The site on this SWIM-type domain-containing protein from Myida poses a problem of mixed chemistry. A helical stretch sets aromatic and aliphatic side chains beside an acidic glutamate, while neighbouring strands and loops mix leucine and phenylalanine with threonine and histidines. A binder, here a nanobody, has to cover nonpolar surface without leaving buried polar groups short of partners. The structures and binding effects described here, however plausible, are computed and not measured.

Target sequence: MIVIRTSNICQELMPEFQMPATSFYKDVNTNMKMAPVDREKANVYMEWYGVEFDQLVTSLYGDKFLLYLRTFSSDNLCYVKSSCRAEMKKKMYYVVDISFTKHGFVHEAQCECGAGEGPFVHCKHVRTVLYACVKFVQSGEVKVGSSCTEKLQSFH

Starting nanobody sequence: QVQLVESGGGLVQAGGSLRLSCAASGRGSSAPVFGWFRQAPGKEREFVAAIDISFVSTYYADSVKGRFTISRDNAKNTVYLQMNSLKPEDTAVYYCAAGRPGRTGYGSPGEYDYWGQGTQVTVSS

The two are predicted to dock like this:
């Protein structure tokens, strides 16, 4: 017995977290428009998991633990990619991916740090990137650090 | 601690209307998805409607499309279910639920983390 409506596709199974190719992303410092995330919208995601922008997160951001902040908008979602430095391991970085709805709410999040793969990672690295997104939308500026190849990136 | 409190149920004649309310407190006010489910005597709990705040979208069971409307008042942290053109088949206990179901999980009770105690809706012929 088939109960699937042919004119309206039944809701598909939730796809695994998928990211656009890295080449589509552009640095937010190039006057890029970002999803309209703010603190209240970010809190919808964080409060559900009992986490917050605590002092650790604000310190990681202020100490420029993020190497870059890059974004790409598709028809339905706005994607953000960053790399967050590991606190305890020299020169180790974790790639963080966040997608937002066009309305500025977190849709999915992933981090390489071993907190598990998406779609709803909420580790300190994800929260630091989310904090950076909130700050960028608020002020137009983002605190990012330099890598060993900083000279090539800093002219942007 | 999330609390969900339904109200607005009652007895109504077929063809009539009712508006259910679900007041959310605690973390429930931050829930990205609210759903309404119903359970008639001798039947399994079934999906009625959901509102997804993140995508600003609504979803309905086929049996209620065009008759029921889900909405939310963010200022009051309250979700509503406007039920029009009621039928005797709509008689059930209606439950409000809050959670973060995936986009394919709006109709799955197990995807919701918090539930109200329910409000009775009885539609007489």

Numbering is sequential along each chain and follows no antibody scheme. Replacements are always in the binder, and each variant is compared with the template, the best design at that point. In the starting model, CDR1 meets target E47 and W48, CDR2 lies against target L77, T101, H103, F105 and H107, and CDR3 reaches target Y45, W48 and F120.

S30D+S54P replaces two hydrogen-bonding serines: S30 bonds to target E47, while S54 makes a backbone hydrogen bond to target T101 and rests on F105. The predicted verdict is destabilizing for binding. No reliable pose emerges, but aspartate could repel E47, and proline, which lacks a backbone NH, could disturb the bond to T101.

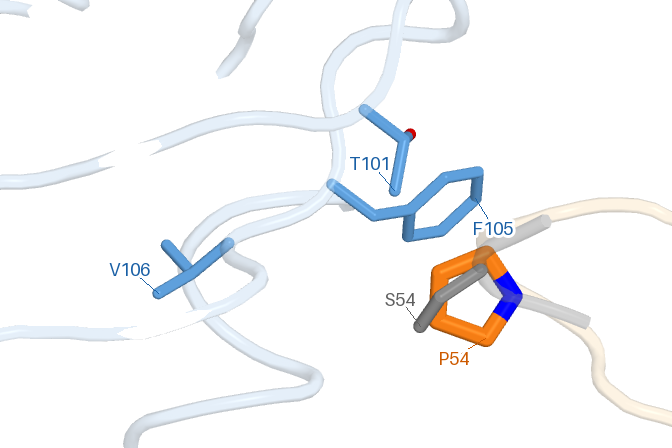
S54P is laid onto the template's pose, with the old side chain gray, the new one orange and target T101, F105 and V106 blue. Dashes in these pictures mark polar contacts in a single prediction; the description keeps to bonds found in a majority of the models.

S54D+R103H puts a charge on the position facing target T101 and F105 and removes a CDR3 arginine that has no lasting contact. Scoring the pair suggests poorer binding to the target. The variant cannot be placed with confidence, so the cost of desolvating a carboxylate beside F105 is only a possible explanation.

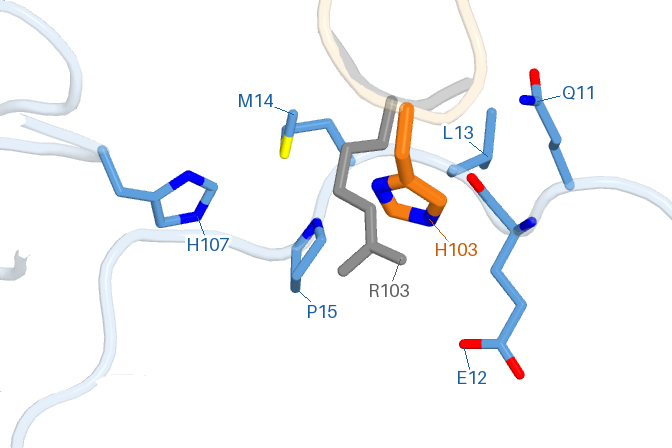
R103H is laid onto the template's pose near target Q11 to P15 and H107.

S54N+Y106D gives that same serine position a neutral amide and replaces binder Y106, which has no regular partner. Given these replacements, the variant is expected to fall short of the template in binding, and the starting design stays. The pose is again uncertain. Three different residues at position 54 have now accompanied losses, suggesting that small serine suits it, although none is tested alone.

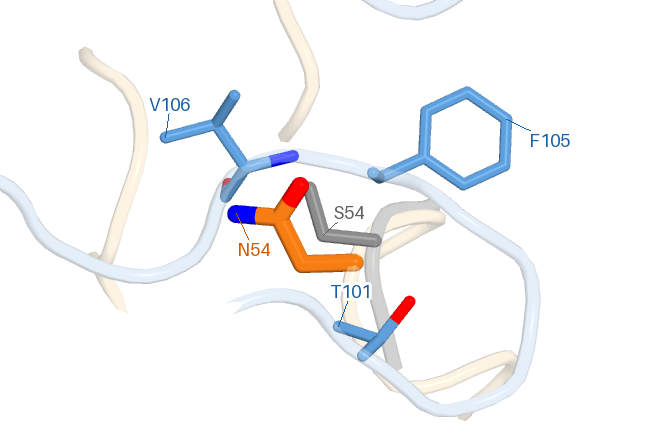
S54N is shown with target T101, F105 and V106.

Y59T+D113N+Y114N changes two CDR3 residues that lie against target W48, along with Y59, which makes no persistent contact. This variant is predicted to bind better and becomes the template. N113 stays on W48, whereas N114 only grazes it. The pose shifts, and binder R103 now hydrogen-bonds to the backbone of target P15 and E16 and meets E108. Removing the bulky Y114 may let CDR3 settle differently, but the three contributions cannot be separated.

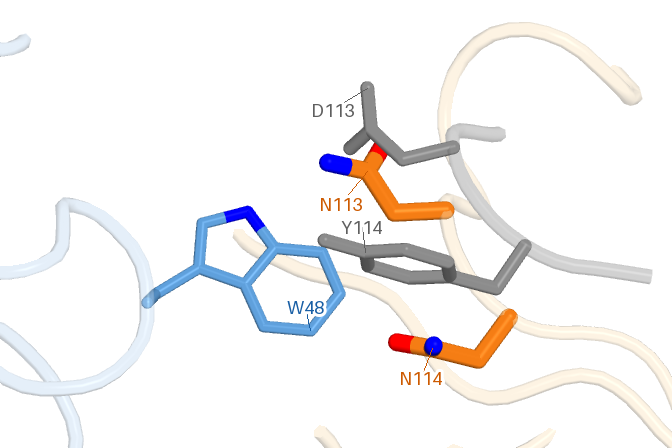
D113N+Y114N is shown beside target W48.

G28N+R100N replaces a CDR1 glycine with no stable contact and an arginine that brushes target W48, Y49, V106 and H107. The computed effect is strongly destabilizing for binding. With no dependable pose, the cause is open: the loops may need the backbone freedom of glycine, the long reach of arginine, or both.

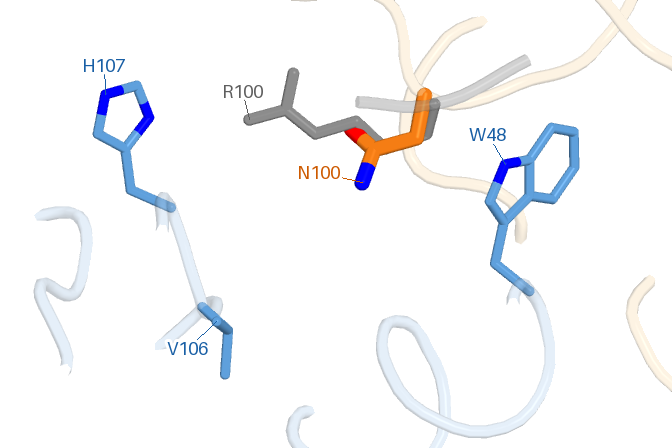
R100N is laid onto the template's pose beside target W48, V106 and H107.

F55T+N113L removes the ring that sits against target L77, T101 and H107 and makes a neighbour of target W48 nonpolar. Scoring suggests much poorer binding. No trustworthy pose results, but threonine is probably too short to span the surface that phenylalanine covers.

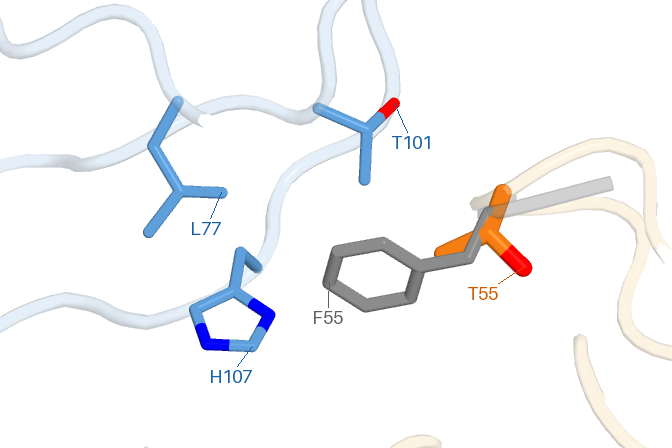
F55T is shown with target L77, T101 and H107.

P32M+E111I changes the proline now resting on target V44 and a glutamate without a consistent partner. The variant is expected to bind less well than the template. Its placement is unresolved. The proline ring may help hold CDR1 in shape, a role that flexible methionine would fill poorly, though E111I could also contribute.

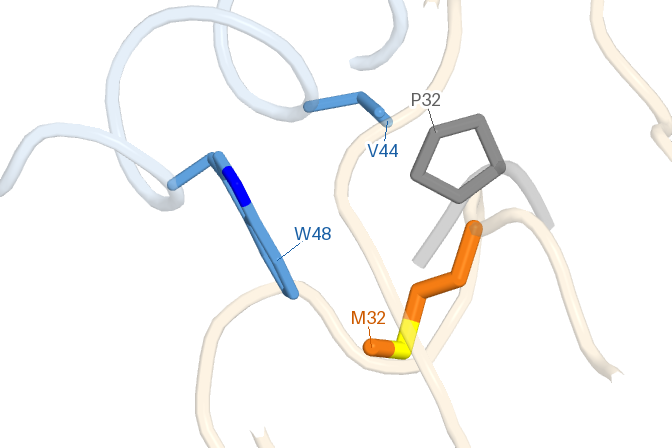
P32M is laid onto the template's pose near target V44 and W48.

P32I+R100Y+G102N alters the same proline, the arginine skimming target W48 and its neighbours, and a glycine in marginal contact with target F120. Modelled binding is weaker. No pose is firm enough to show new contacts, but replacing both a proline and a glycine plausibly changes the backbone shapes the loops prefer.

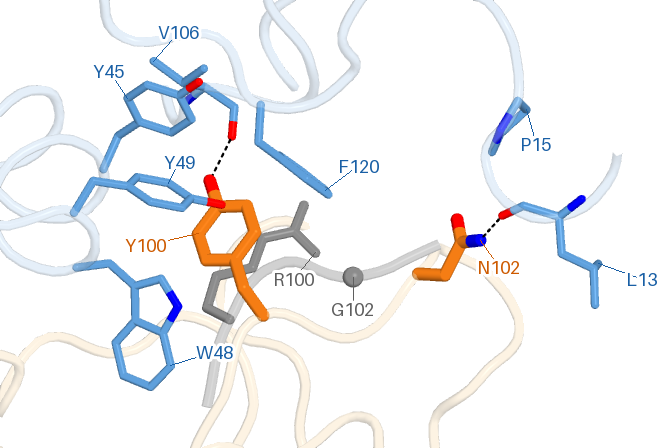
R100Y+G102N is shown among target residues including Y45, W48, Y49 and F120.

F55L+G102M+R103L replaces the ring on target L77, T101 and H107, the glycine near target F120, and the arginine that bonds to the backbone of target P15 and E16 and forms a salt bridge with E108. The predicted verdict is severely destabilizing for binding. The model settles on no clear pose. Leucine can supply neither the flat face of phenylalanine nor the polar bonds of arginine, so several losses may add up.

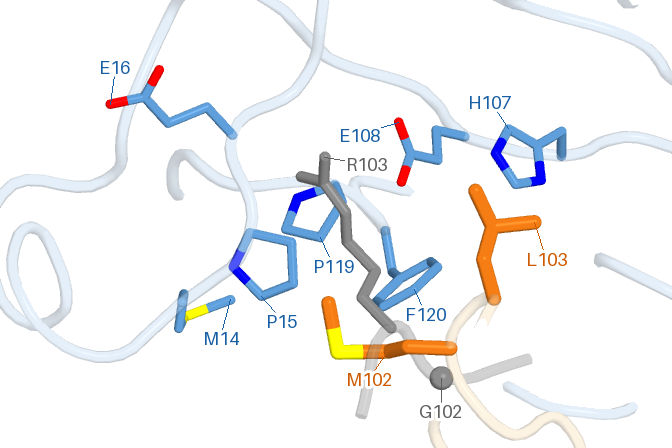
G102M+R103L is laid onto the template's pose near target P15, E16, E108 and F120.

G105R+N113D replaces a CDR3 glycine that has no sustained contact and restores the original aspartate against target W48. Scoring suggests much better binding, and both replacements enter the template. D113 remains on W48, and R105 finds no steady partner. The pose shifts, bringing binder R27, A98 and P101 onto target Y49, W48 and Y45 respectively, while binder R103 gives up its bonds to target P15 and E16. Contacts at the replaced positions do not explain the gain, which may come from a reshaped CDR3 that fits the aromatic helix better.

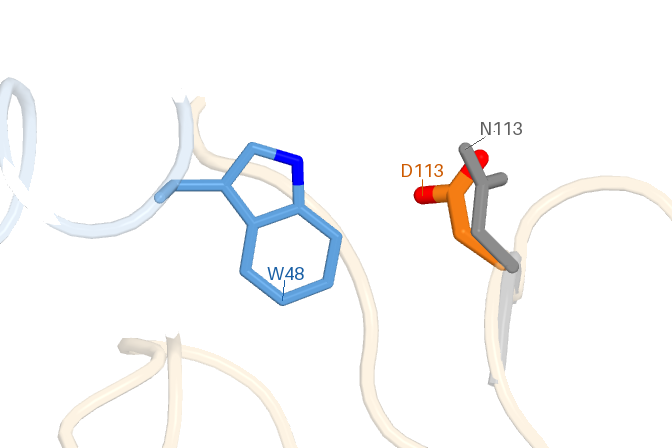
N113D is shown beside target W48, with the previous binder laid onto the new pose.

R27Y+S29Y introduces two rings into CDR1, where R27 lies along target E47, Y49 and G50 and S29 just reaches E47. The variant is expected to fall far short of the template in binding. It yields no reliable pose. Losing a flexible, positive side chain near acidic E47 is a reasonable explanation, as is crowding by two tyrosines.

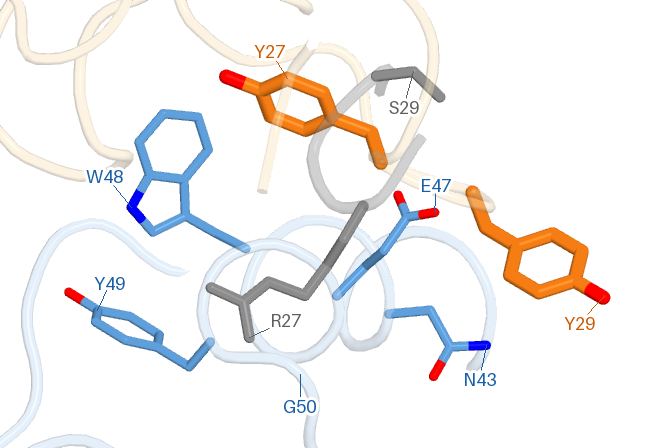
R27Y+S29Y is laid onto the template's pose near target E47, Y49 and G50.

P32F+F55T+N114L changes the proline on target V44, the ring on target L77, T101 and H107, and the asparagine at the edge of target W48. Predicted binding is much weaker. The nanobody adopts a different pose, with F32 and L114 on W48 and T55 lacking any lasting contact. Extra nonpolar contact with W48 apparently cannot make up for what is lost, and every variant that shrinks F55 has so far fared badly.

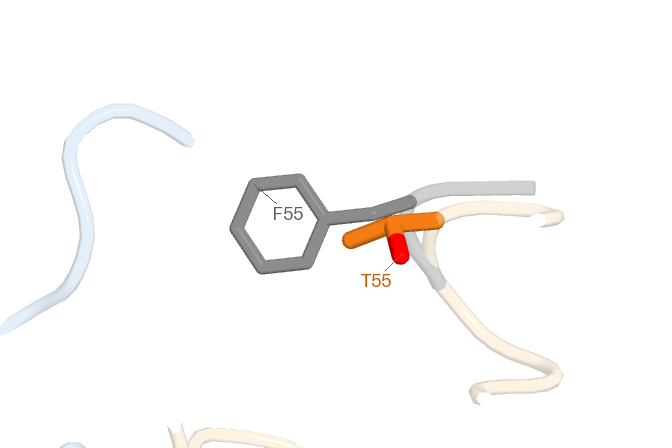
F55T is shown with the previous binder laid onto the new pose and no target residue close enough to draw.

I53L+V56T makes two modest changes in CDR2, where I53 touches target F105 and V56 touches target H103. The computed verdict is destabilizing for binding. Both new residues keep those partners, although binder R27 loses target Y49. The local contacts offer little explanation; altered branching or the added hydroxyl may worsen the fit.

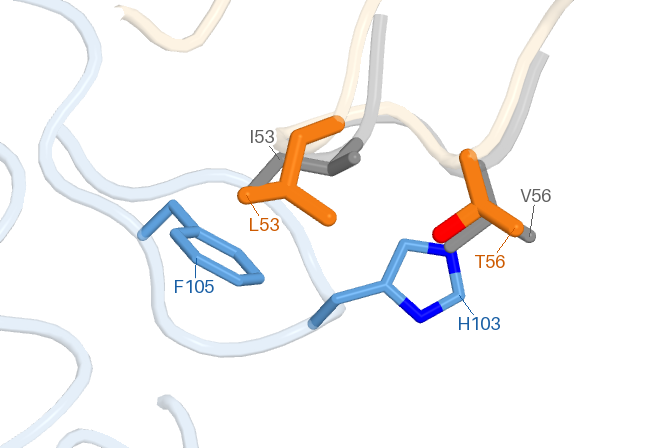
I53L+V56T is shown with target H103 and F105.

S54V+V56L+G102P enlarges the residues facing target T101, F105 and H103 and replaces a glycine whose backbone now hydrogen-bonds to that of target H107. Scoring suggests far poorer binding. V54 and L56 retain their partners, but P102 loses the bond, as might be expected without a backbone NH. In the shifted pose, binder P32 moves from target V44 to W48 and binder R100 gains target F120, while binder R27 and I53 leave target Y49 and F105.

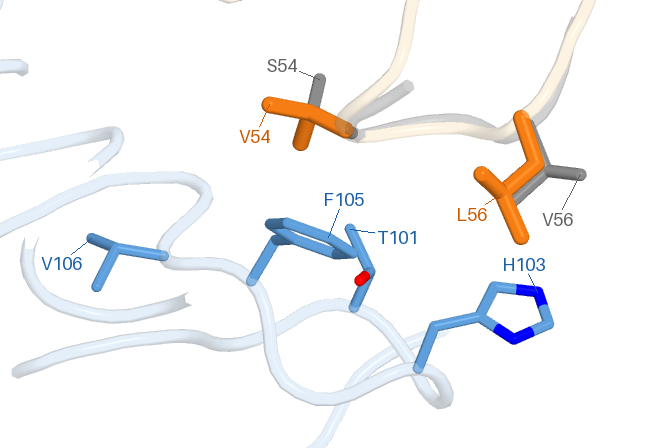
S54V+V56L is shown near target T101, H103 and F105, with the previous binder laid onto the new pose.

S54V+V56L repeats the changes facing target T101, F105 and H103 while keeping binder G102. This variant is also expected to trail the template by a wide margin in binding, so the loss does not require G102P. The new residues keep their contacts and V54 also presses on T101, but binder I53 moves from target F105 to V44 and binder R27 loses target Y49. Added bulk seems to disturb the seating of CDR2.

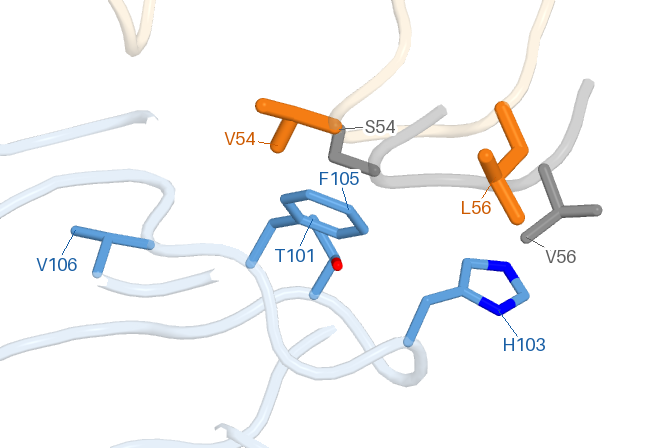
S54V+V56L is shown with target T101, H103, F105 and V106.

S29Y+S30L replaces two serines at target E47, which S29 touches lightly and S30 engages through a hydrogen bond. The variant is predicted to bind better and becomes the template. Y29 lies on E47, L30 covers target V44 and E47, and binder G28, Y29 and L30 all make backbone hydrogen bonds to E47, although binder A98 loosens from target W48. The backbone appears to satisfy the glutamate while the larger side chains bury nonpolar surface. Since Y29 is accommodated here, the earlier loss with R27Y+S29Y more likely reflects R27Y or that particular pairing.

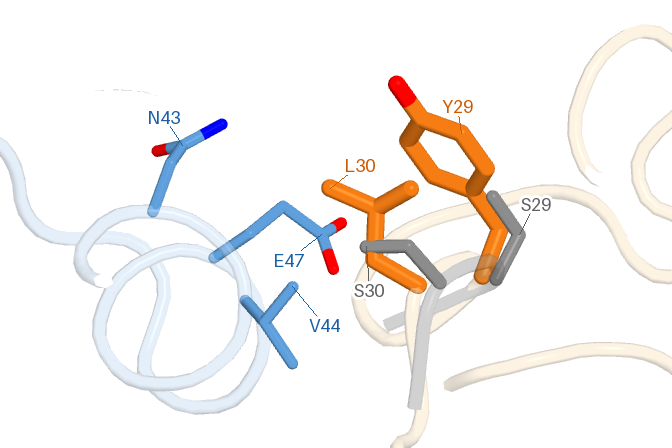
S29Y+S30L is shown with target N43, V44 and E47.

F55Y+A98S+R105E adds hydroxyls to the ring on target L77, T101 and H107 and to the alanine bordering target W48, and reverses the charge of R105, which lacks a steady partner. The predicted effect is strongly destabilizing for binding. Y55 keeps T101 and hydrogen-bonds to H107 but leaves L77, and binder G102 loses its backbone bond to H107. The new bond may be a poor trade for these contacts, though the charge reversal or A98S could also be responsible.

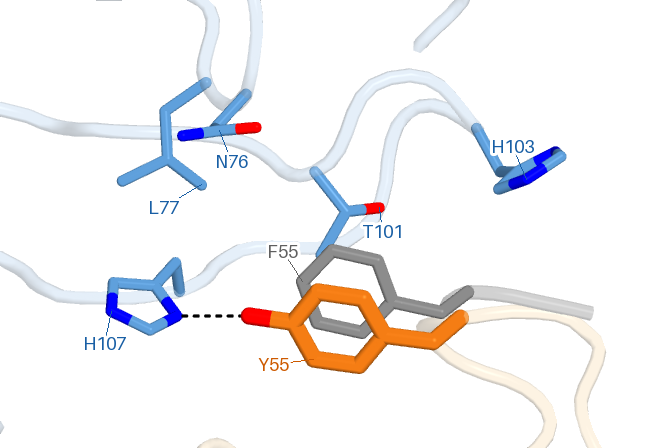
F55Y is shown with target N76, L77, T101, H103 and H107.

The best design overall carries S29Y+S30L+Y59T+G105R+Y114N, with position 113 back at its original aspartate. It is predicted to bind far better than the starting nanobody, and its interface is modelled with confidence.

Final sequence: QVQLVESGGGLVQAGGSLRLSCAASGRGYLAPVFGWFRQAPGKEREFVAAIDISFVSTTYADSVKGRFTISRDNAKNTVYLQMNSLKPEDTAVYYCAAGRPGRTRYGSPGEYDNWGQGTQVTVSS

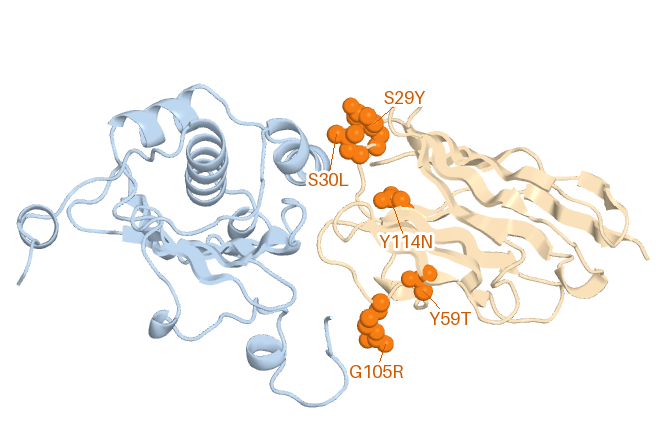
The final complex is shown with the target pale blue, the binder pale orange and the side chains that differ from the start as orange spheres.

The predictions favor a binder that covers both the helix and the adjoining strands and loops. In CDR1, this means backbone hydrogen bonds to target E47, larger packing side chains such as Y29 and L30, and retention of R27 and of P32 against target V44. In CDR2, it means phenylalanine at 55 across target L77, T101 and H107, a small serine at 54, and the branched, nonpolar I53 and V56 on target F105 and H103. In CDR3, R100, P101 and D113 gather around target W48, P101 also meets target Y45, and G102 bonds to the backbone of target H107. Binder T59, R105 and N114 accompany gains, but any benefit is probably indirect and none is isolated.

With the caution that every variant combines replacements, the predictions argue against shrinking or hydroxylating binder F55, enlarging S54 and V56, or replacing R27, P32, R100 or G102.